Side-chain changes in an antibody modelled against Phage Tail Protein X

The target is Phage Tail Protein X from Pasteurellales, or possibly one domain of it: MRTVTANQNDTLDLVVYRYFGDQQGLVEQCLELNPKLANQILLQAGQKVILPTVKVKQPTKQTIQLWS

The starting binder is an antibody Fv: VH: QVQLLESGAVLARPGTSVKISCKASGFTSTHLLMHWVKQRPGQGLEWIGGNDSYNGDIMYDPKFQGRVTITADTSTSTVFMELSSLRSEDTAVYYCARLLMLVFYYWGQGTLVTVSS VL: DIQMTQSPSSLSASVGDRVTITCKASQDISNKLSWYQQKPEKAPKSLIYYAKYVLDGVPSRFSGSGSGTDYTLTISSLQPEDFATYYCLQSYSSPYTFGGGTKVEIK

Predicted starting complex, target first:
Amino acid sequence: MRTVTANQNDTLDLVVYRYFGDQQGLVEQCLELNPKLANQILLQAGQKVILPTVKVKQPTKQTIQLWS
Amino acid sequence: QVQLLESGAVLARPGTSVKISCKASGFTSTHLLMHWVKQRPGQGLEWIGGNDSYNGDIMYDPKFQGRVTITADTSTSTVFMELSSLRSEDTAVYYCARLLMLVFYYWGQGTLVTVSS
Amino acid sequence: DIQMTQSPSSLSASVGDRVTITCKASQDISNKLSWYQQKPEKAPKSLIYYAKYVLDGVPSRFSGSGSGTDYTLTISSLQPEDFATYYCLQSYSSPYTFGGGTKVEIK
């Protein structure tokens, strides 16, 4: 787990996007990791945000079809 | 406090255009990522269009594309919506709203546009 | 386009009642759903985002649940100030679409 700081008026989804781009499910994980931030939409500068652990994007799903 | 202040009510004739404004105040961010929402009298809410939160591209509901134009003046923290070729069904309250965390968190007070023959 | 089917369209309830409002999406929207309260002649007020996270200043009697296509707003004990129209919104994909609304009236 990695902790970063927010810019003034960031939102959690913007912070996630800044570090990971547009990946599904990461904002929800970030909300779960930062429960005290969930009811405040706008973050303050310097606010600590716990980032989710990112797995490598899954490769294309059809590679296993080649052997059958 | 963040506040969205819309321009005043408009009375317009069919076939003309209207341009309404939404001024953002009370925040230090320069991002003017606003959306517009329509509500006809006694009816529900309908999304018109707005800026994508990440890349700033303007999106429109296809039902309005070609008649609506959303623009911004960052020097005045103001967003505009222009609706052309007005019809009677365009009579509605038009809200500006700021999308944060995929929720319209801040709303303007609404601008009544009345289109009458 | 994603259709949002909100039910019921209206309901009558008494103070203290538990109220449940549902929204069904025409496809999976991955919890990208928000709930709004609107009183007559006023702008909507946001209540809940990402299906279940209650916003600052919203009373704890409001809760959201659901996943996939089926989402629910619950008011655990209805108060006089809760008589309003409620809307869901999907913001999963453009065009963003609202449910048709649920008018909650006093019995």

The site spans a helical face of the target, including Asp13, Leu14, Tyr17, Glu28, Leu31 and Ala38, and loops carrying Thr11, Asn39, Ile41 and Leu42. The antibody meets it mainly through CDR-H3 and the region around CDR-L2. Numbering is sequential along each chain.

All structures and effects on binding here are computed, not measured. Each step makes several replacements in the parent, the best design so far, so its outcome belongs to the whole group.

Step 1 combines heavy-chain Tyr54Phe and Leu102Ile with light-chain Leu55Phe. Tyr54, in CDR-H2, packs against target Leu14 and Tyr17, Leu102 grazes target Asp13, and Leu55, in CDR-L2, rests on target Ile41. The combination is predicted to be deleterious. Both phenylalanines keep the old partners, but the pose shifts and light-chain Tyr49 leaves target Ile41. The bulkier ring at light-chain 55 may disturb the packing there.

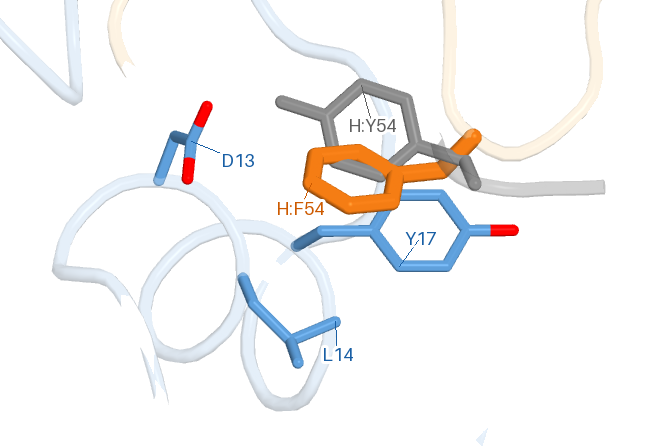
Heavy-chain Tyr54Phe beside target Asp13, Leu14 and Tyr17, with the old side chain gray, the new one orange and the target blue. Throughout, dashed lines are the polar contacts of just the one model drawn; the text counts only contacts that most of the models share.

Step 2 makes heavy-chain Thr28Asp and Leu102Gly and light-chain Tyr53Met. Thr28, in CDR-H1, has no steady partner, Leu102 grazes target Asp13, and Tyr53, in CDR-L2, covers target Leu31 and Ala38. These are predicted to be strongly deleterious. Met53 keeps only Ala38, and the other new residues hold nothing. Glycine may loosen CDR-H3, whose Leu100 loses target Leu42.

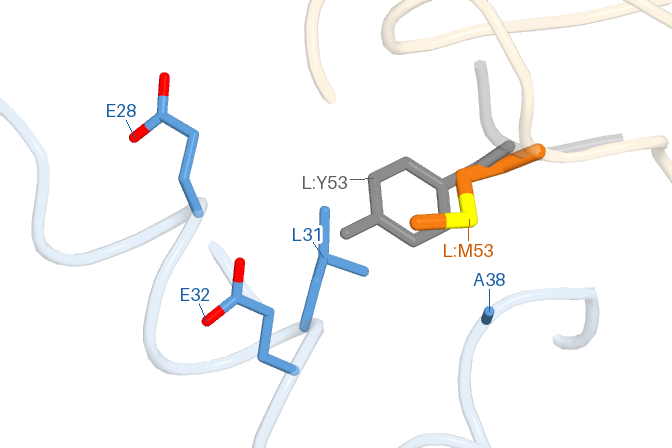
Light-chain Tyr53Met with target Glu28, Leu31 and Ala38.

Step 3 brings heavy-chain Ser29Phe and light-chain Leu55Val and Ser91Tyr. Of the old residues, only Leu55 has a steady contact, with target Ile41. The predicted effect is deleterious. Valine seems too short to reach Ile41, neither new ring finds a partner, and heavy-chain Leu100 slips off target Ile41 and Leu42.

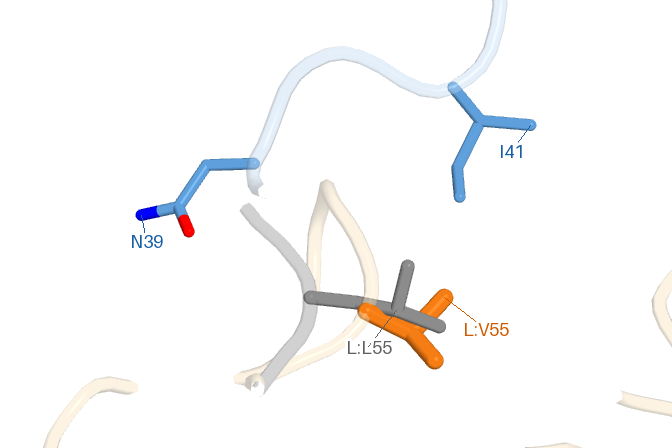
Light-chain Leu55Val near target Asn39 and Ile41.

Step 4 joins heavy-chain Thr28Tyr and Tyr54Trp to light-chain Tyr49Val. Thr28 is free, and Tyr54 lies against target Leu14 and Tyr17. Tyr49, a framework residue, packs against target Leu31, Ala38 and Ile41 and hydrogen-bonds to the Ala38 backbone. This set is predicted to be deleterious. Tyr28 gains target Asn9, Leu42 and Trp67, and Trp54 adds target Leu66, but Val49 only brushes Ala38. Peripheral gains probably cannot repay the loss of a central ring and its hydrogen bond.

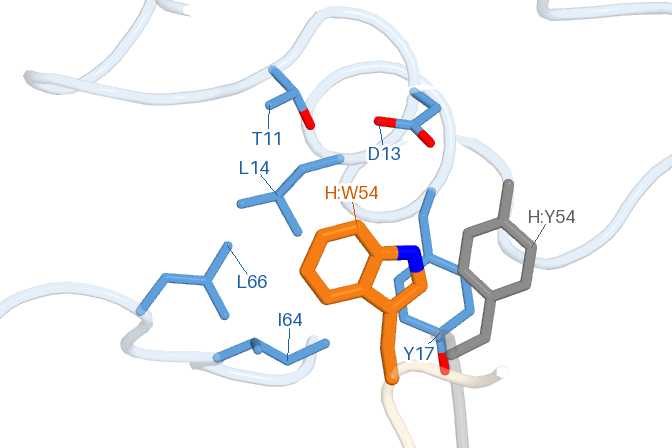
Heavy-chain Tyr54Trp near target Leu14, Tyr17 and Leu66, with the old binder laid onto the new pose.

Step 5 makes light-chain Tyr49Trp, Tyr50Ile and Asp56Glu. Tyr49 covers target Leu31, Ala38 and Ile41, while in CDR-L2 Tyr50 covers target Val27, Glu28 and Leu31, and Asp56 pairs backbone to backbone with target Asn39. Together they are predicted to be strongly deleterious. No reliable pose emerges, perhaps because neighbouring tyrosines change shape at once.

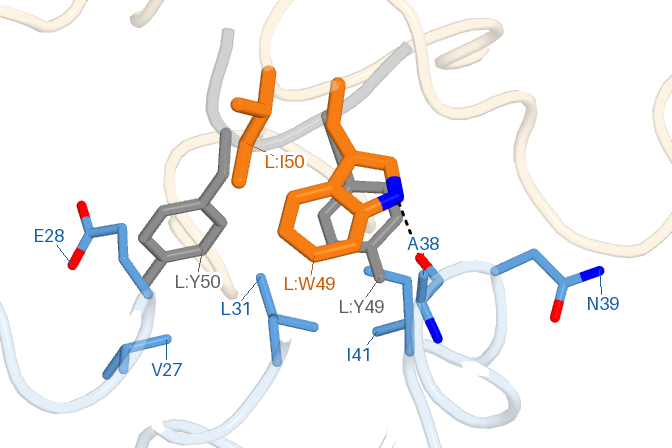
Light-chain Tyr49Trp and Tyr50Ile with target Val27, Glu28, Leu31 and Ala38.

In step 6, heavy-chain Tyr105Leu accompanies light-chain Tyr49Val and Tyr50Lys. Tyr105, in CDR-H3, touches target Ile41, and the light-chain tyrosines share target Leu31. The result is predicted to be highly deleterious, and the antibody cannot be placed with confidence. Lysine might complement target Glu28, but the nonpolar surface nearby likely needs the lost rings more.

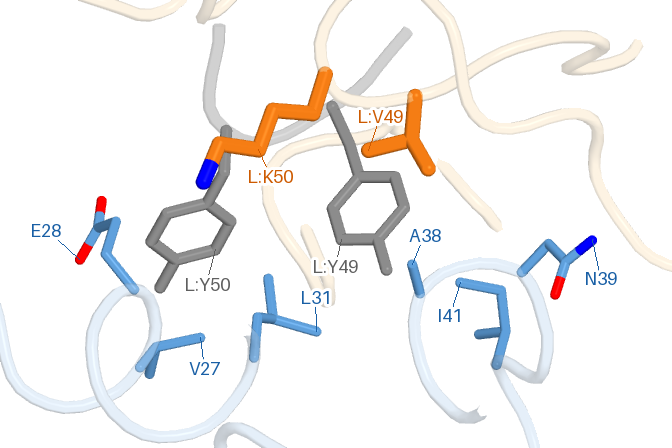
Light-chain Tyr49Val and Tyr50Lys with target Glu28, Leu31, Ala38 and Ile41.

Step 7 tries light-chain Ser30Gly, Tyr49Ala and Tyr53Arg. Ser30, in CDR-L1, brushes target Glu28, and both tyrosines contact target Leu31 and Ala38. A strongly deleterious effect is predicted, with no dependable pose. Alanine can supply neither the packing nor the hydroxyl of Tyr49, a plausible cause.

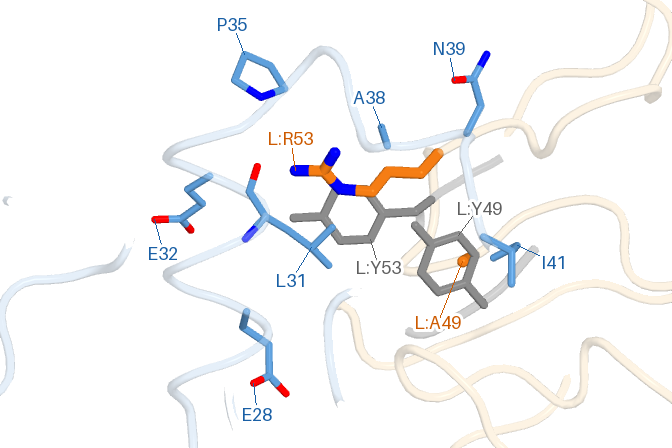
Light-chain Tyr53Arg and Tyr49Ala with target Leu31, Ala38 and Ile41.

Step 8 makes heavy-chain Asp52Pro and Asn55Tyr in CDR-H2, where neither old residue holds the target, and Val103Ile in CDR-H3, where valine grazes target Ile41. The group is predicted to be neutral, and the parent stays. Tyr55 picks up target Tyr17 as heavy-chain Tyr54 lets it go, apparently a mere trade, while Ile103 still only grazes.

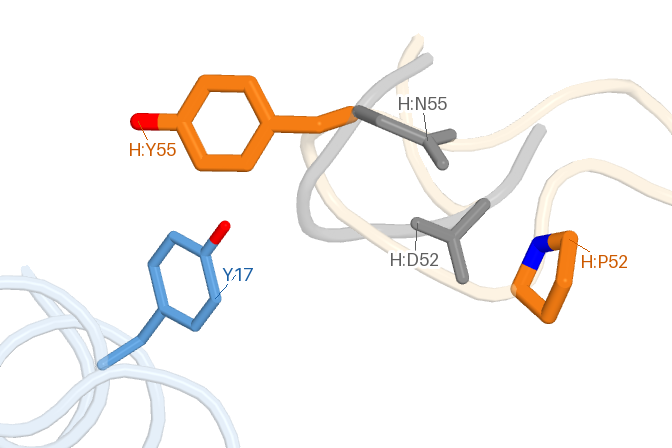
Heavy-chain Asn55Tyr and Asp52Pro beside target Tyr17.

Step 9 combines heavy-chain Leu100Thr and Tyr105His with light-chain Ser30Lys. Leu100 packs against target Thr11, Ile41 and Leu42, Tyr105 against Ile41, and Ser30 brushes target Glu28. These replacements are predicted to be beneficial and enter the parent. Thr100 keeps only Thr11, His105 keeps Ile41, and Lys30 has no steady partner. The smaller CDR-H3 side chains may let the antibody settle differently: heavy-chain Thr28 now hydrogen-bonds to the backbone of target Asn9, and heavy-chain Ser29 meets target Leu14.

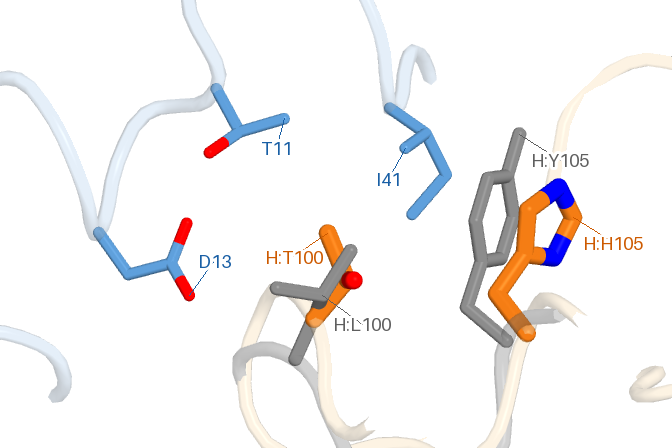
Heavy-chain Leu100Thr and Tyr105His with target Thr11, Asp13 and Ile41, the old binder laid onto the new pose.

Step 10 introduces heavy-chain His31Phe and His105Phe and light-chain Tyr96Leu. His31, in CDR-H1, touches target Tyr17, His105 touches target Ile41, and Tyr96, in CDR-L3, is free. They are predicted to be markedly deleterious. Phe105 keeps Ile41, but Phe31 switches to target Leu14, and heavy-chain Thr28 and Ser29 lose their new contacts. The larger ring may displace CDR-H1.

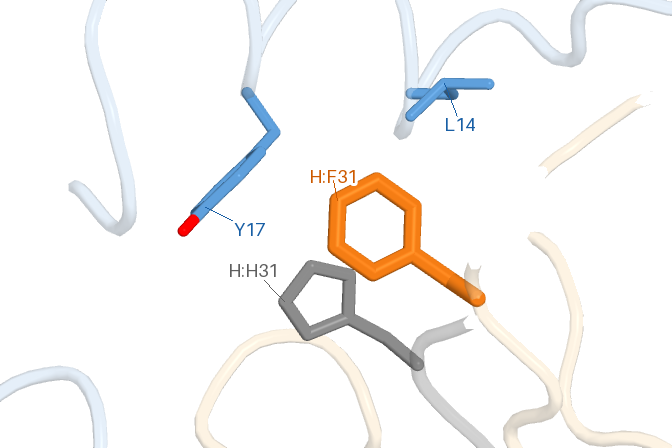
Heavy-chain His31Phe with target Leu14 and Tyr17.

Step 11 makes heavy-chain Leu33Ile, Tyr54Asp and Leu102Tyr. In this parent, Leu33 grazes target Asp13, Tyr54 packs against target Leu14, Tyr17 and Asp22 with a backbone hydrogen bond to the last, and Leu102 contacts target Val27 and Glu28. The prediction is strongly deleterious. Ile33 loses touch, Tyr102 keeps only Val27, and Asp54 barely reaches Asp22. A short acid probably cannot cover this patch and may be repelled by the target's aspartates.

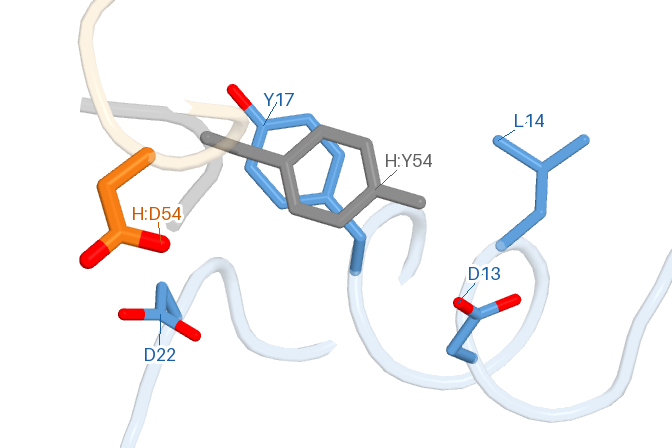
Heavy-chain Tyr54Asp among target Asp13, Leu14, Tyr17 and Asp22.

Step 12 pairs heavy-chain Leu102Gly with light-chain Leu55Glu and Ser93Thr. Leu102 lies against target Val27 and Glu28, Leu55 against target Ile41, and Ser93 has no steady contact. This is predicted to be severely deleterious, leaving the pose uncertain. Removing one leucine and putting a charge in place of the other likely undermines nonpolar packing on both chains.

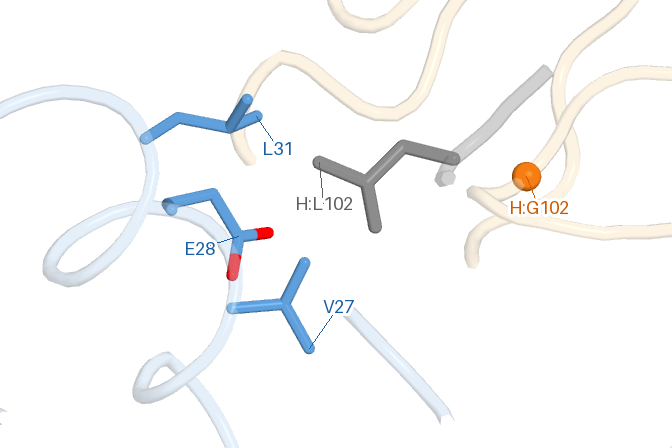
Heavy-chain Leu102Gly near target Val27, Glu28 and Leu31.

Step 13 tries heavy-chain Leu33Phe and Asp57Phe with light-chain Tyr49Trp. Leu33 grazes target Asp13, Asp57 is free, and Tyr49 now holds target Leu31 and Ala38. The set is predicted to be strongly deleterious. Trp49 preserves those contacts and the hydrogen bond, so local contacts do not explain the outcome. Neither phenylalanine engages, and the shifted CDR-H1 loses target Asn9 and Leu14.

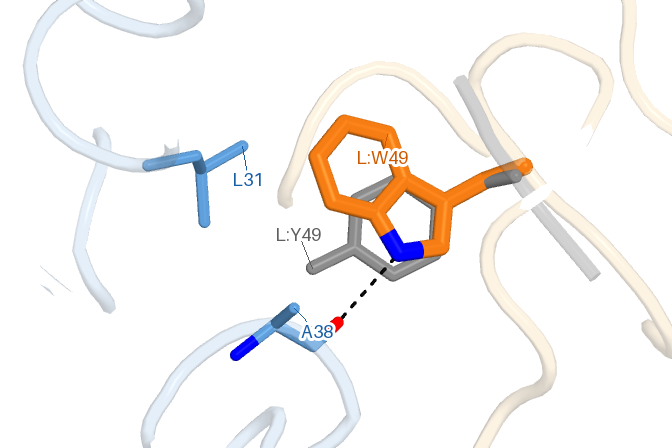
Light-chain Tyr49Trp against target Leu31 and Ala38.

Step 14 makes heavy-chain Asp52Val, Asn55Arg and Tyr106Ile. Asp52 has no steady partner, Asn55 has a backbone hydrogen bond with target Asp22, and Tyr106, in CDR-H3, touches target Ile41. A beneficial effect is predicted, and all three carry forward. Arg55 forms a salt bridge with Asp22, while Val52 and Ile106 make no steady contact. As the pose shifts, heavy-chain Met101, Val103 and His105 gain target Val27, Ile41 and Leu42, respectively. Adding a positive charge and removing a negative one plausibly suits this acidic edge.

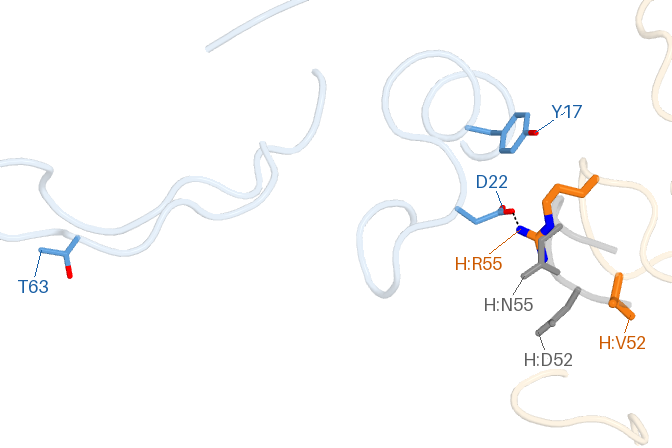
Heavy-chain Asn55Arg and Asp52Val with target Tyr17 and Asp22.

Step 15 combines heavy-chain Thr100Tyr with light-chain Tyr49Trp and Asp56Ser. Thr100 touches target Thr11, Tyr49 covers target Leu31, Ala38 and Ile41, and Asp56 hydrogen-bonds to target Asn39. The group is predicted to be highly deleterious, and no trustworthy pose results. The larger rings may crowd the centre of the interface.

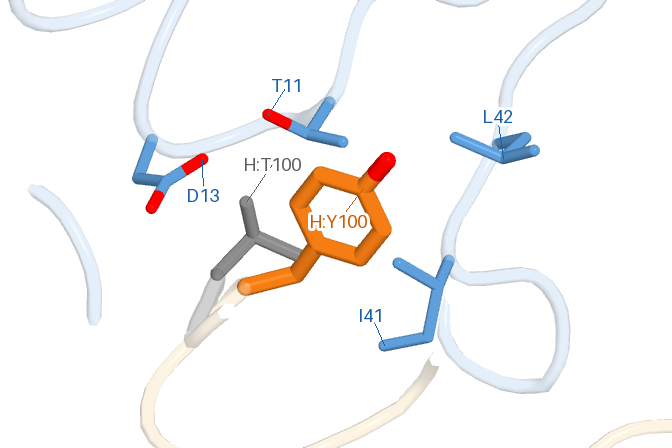
Heavy-chain Thr100Tyr near target Thr11, Asp13, Ile41 and Leu42, with the variant laid onto the parent's pose.

Step 16 makes light-chain Tyr50Ser, Leu55Gln and Asp56Asn. Tyr50 packs against target Val27, Glu28 and Leu31, Leu55 against target Ile41, and Asp56 bonds to target Asn39. These are predicted to be strongly deleterious. Gln55 still reaches Ile41 and Asn56 keeps the backbone pairing, but the other bond to Asn39 goes and Ser50 loses contact altogether. Uncovering the target helix is a likely cost.

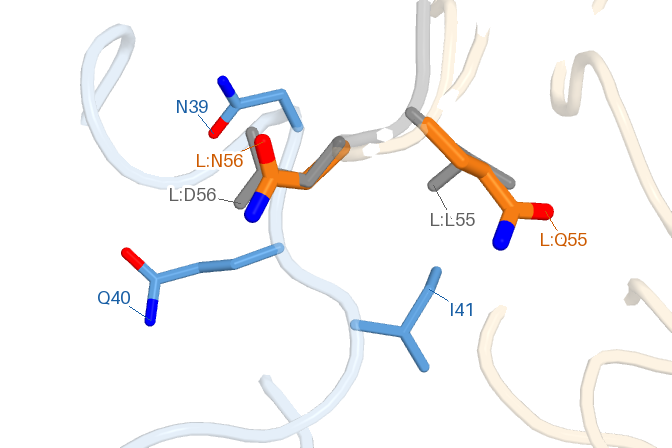
Light-chain Asp56Asn and Leu55Gln with target Asn39, Gln40 and Ile41.

Step 17 brings light-chain Tyr53Asn, Tyr92Asp and Tyr96Asn. Tyr53 covers target Leu31 and Ala38, while the CDR-L3 tyrosines have no steady contact. The combination is predicted to be beneficial and becomes the parent. Asn53 only skims the old partners and the CDR-L3 positions stay free, but light-chain Tyr50 trades packing on target Val27 for a hydrogen bond to target Glu28. That bond may help, though the contacts explain the gain only in part.

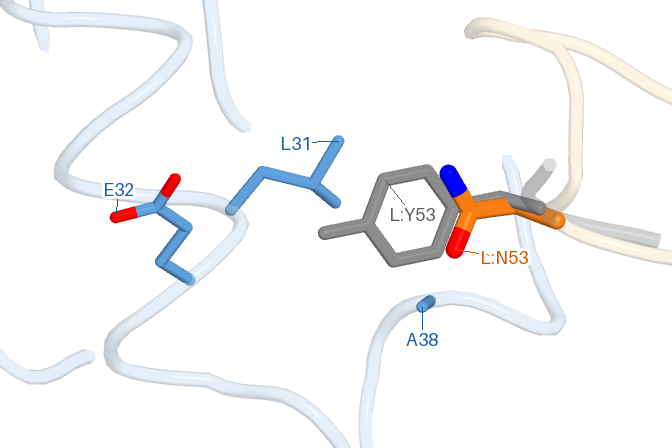
Light-chain Tyr53Asn with target Leu31, Glu32 and Ala38.

The best design carries the replacements of steps 9, 14 and 17, has a confidently modelled interface, and is predicted to bind far better than the start: VH: QVQLLESGAVLARPGTSVKISCKASGFTSTHLLMHWVKQRPGQGLEWIGGNVSYRGDIMYDPKFQGRVTITADTSTSTVFMELSSLRSEDTAVYYCARLTMLVFHIWGQGTLVTVSS VL: DIQMTQSPSSLSASVGDRVTITCKASQDIKNKLSWYQQKPEKAPKSLIYYAKNVLDGVPSRFSGSGSGTDYTLTISSLQPEDFATYYCLQSDSSPNTFGGGTKVEIK

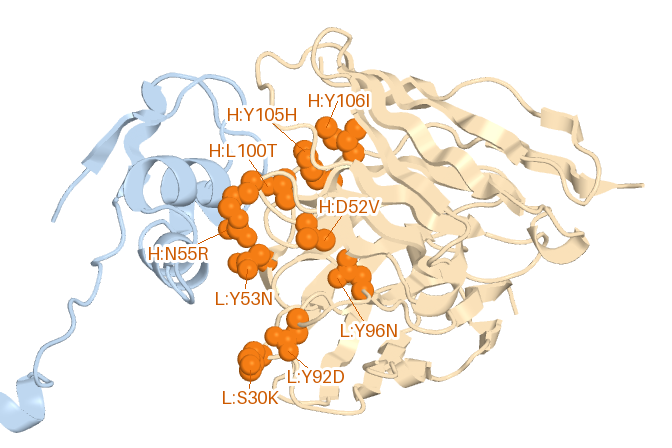
The final complex, with the target pale blue, the binder pale orange and side chains that differ from the start as orange spheres.

The predictions favor close cover of target Leu31, Ala38 and Ile41, with polar partners around that patch. In the light chain, this means tyrosines at 49 and 50, hydrogen-bonded to target Ala38 and Glu28, leucine at 55 against target Ile41, and aspartate at 56 beside target Asn39. Every group altering one of these is predicted to be deleterious, although none isolates a single replacement. Light-chain 53, by contrast, can do without its ring.

In the heavy chain, the predictions favor Tyr54 over target Leu14 and Tyr17, Arg55 opposite target Asp22, and a compact His105 by target Ile41 and Leu42. Tyr54 and the small, polar Thr100 both hydrogen-bond to target Thr11 and Asp13 in the final model. Met101, never replaced, spans target Leu12, Val27, Leu31 and Ile41. The changes to avoid appear to be an acid at heavy-chain 54, glycine at heavy-chain 102, and extra bulk at heavy-chain 100 or light-chain 49.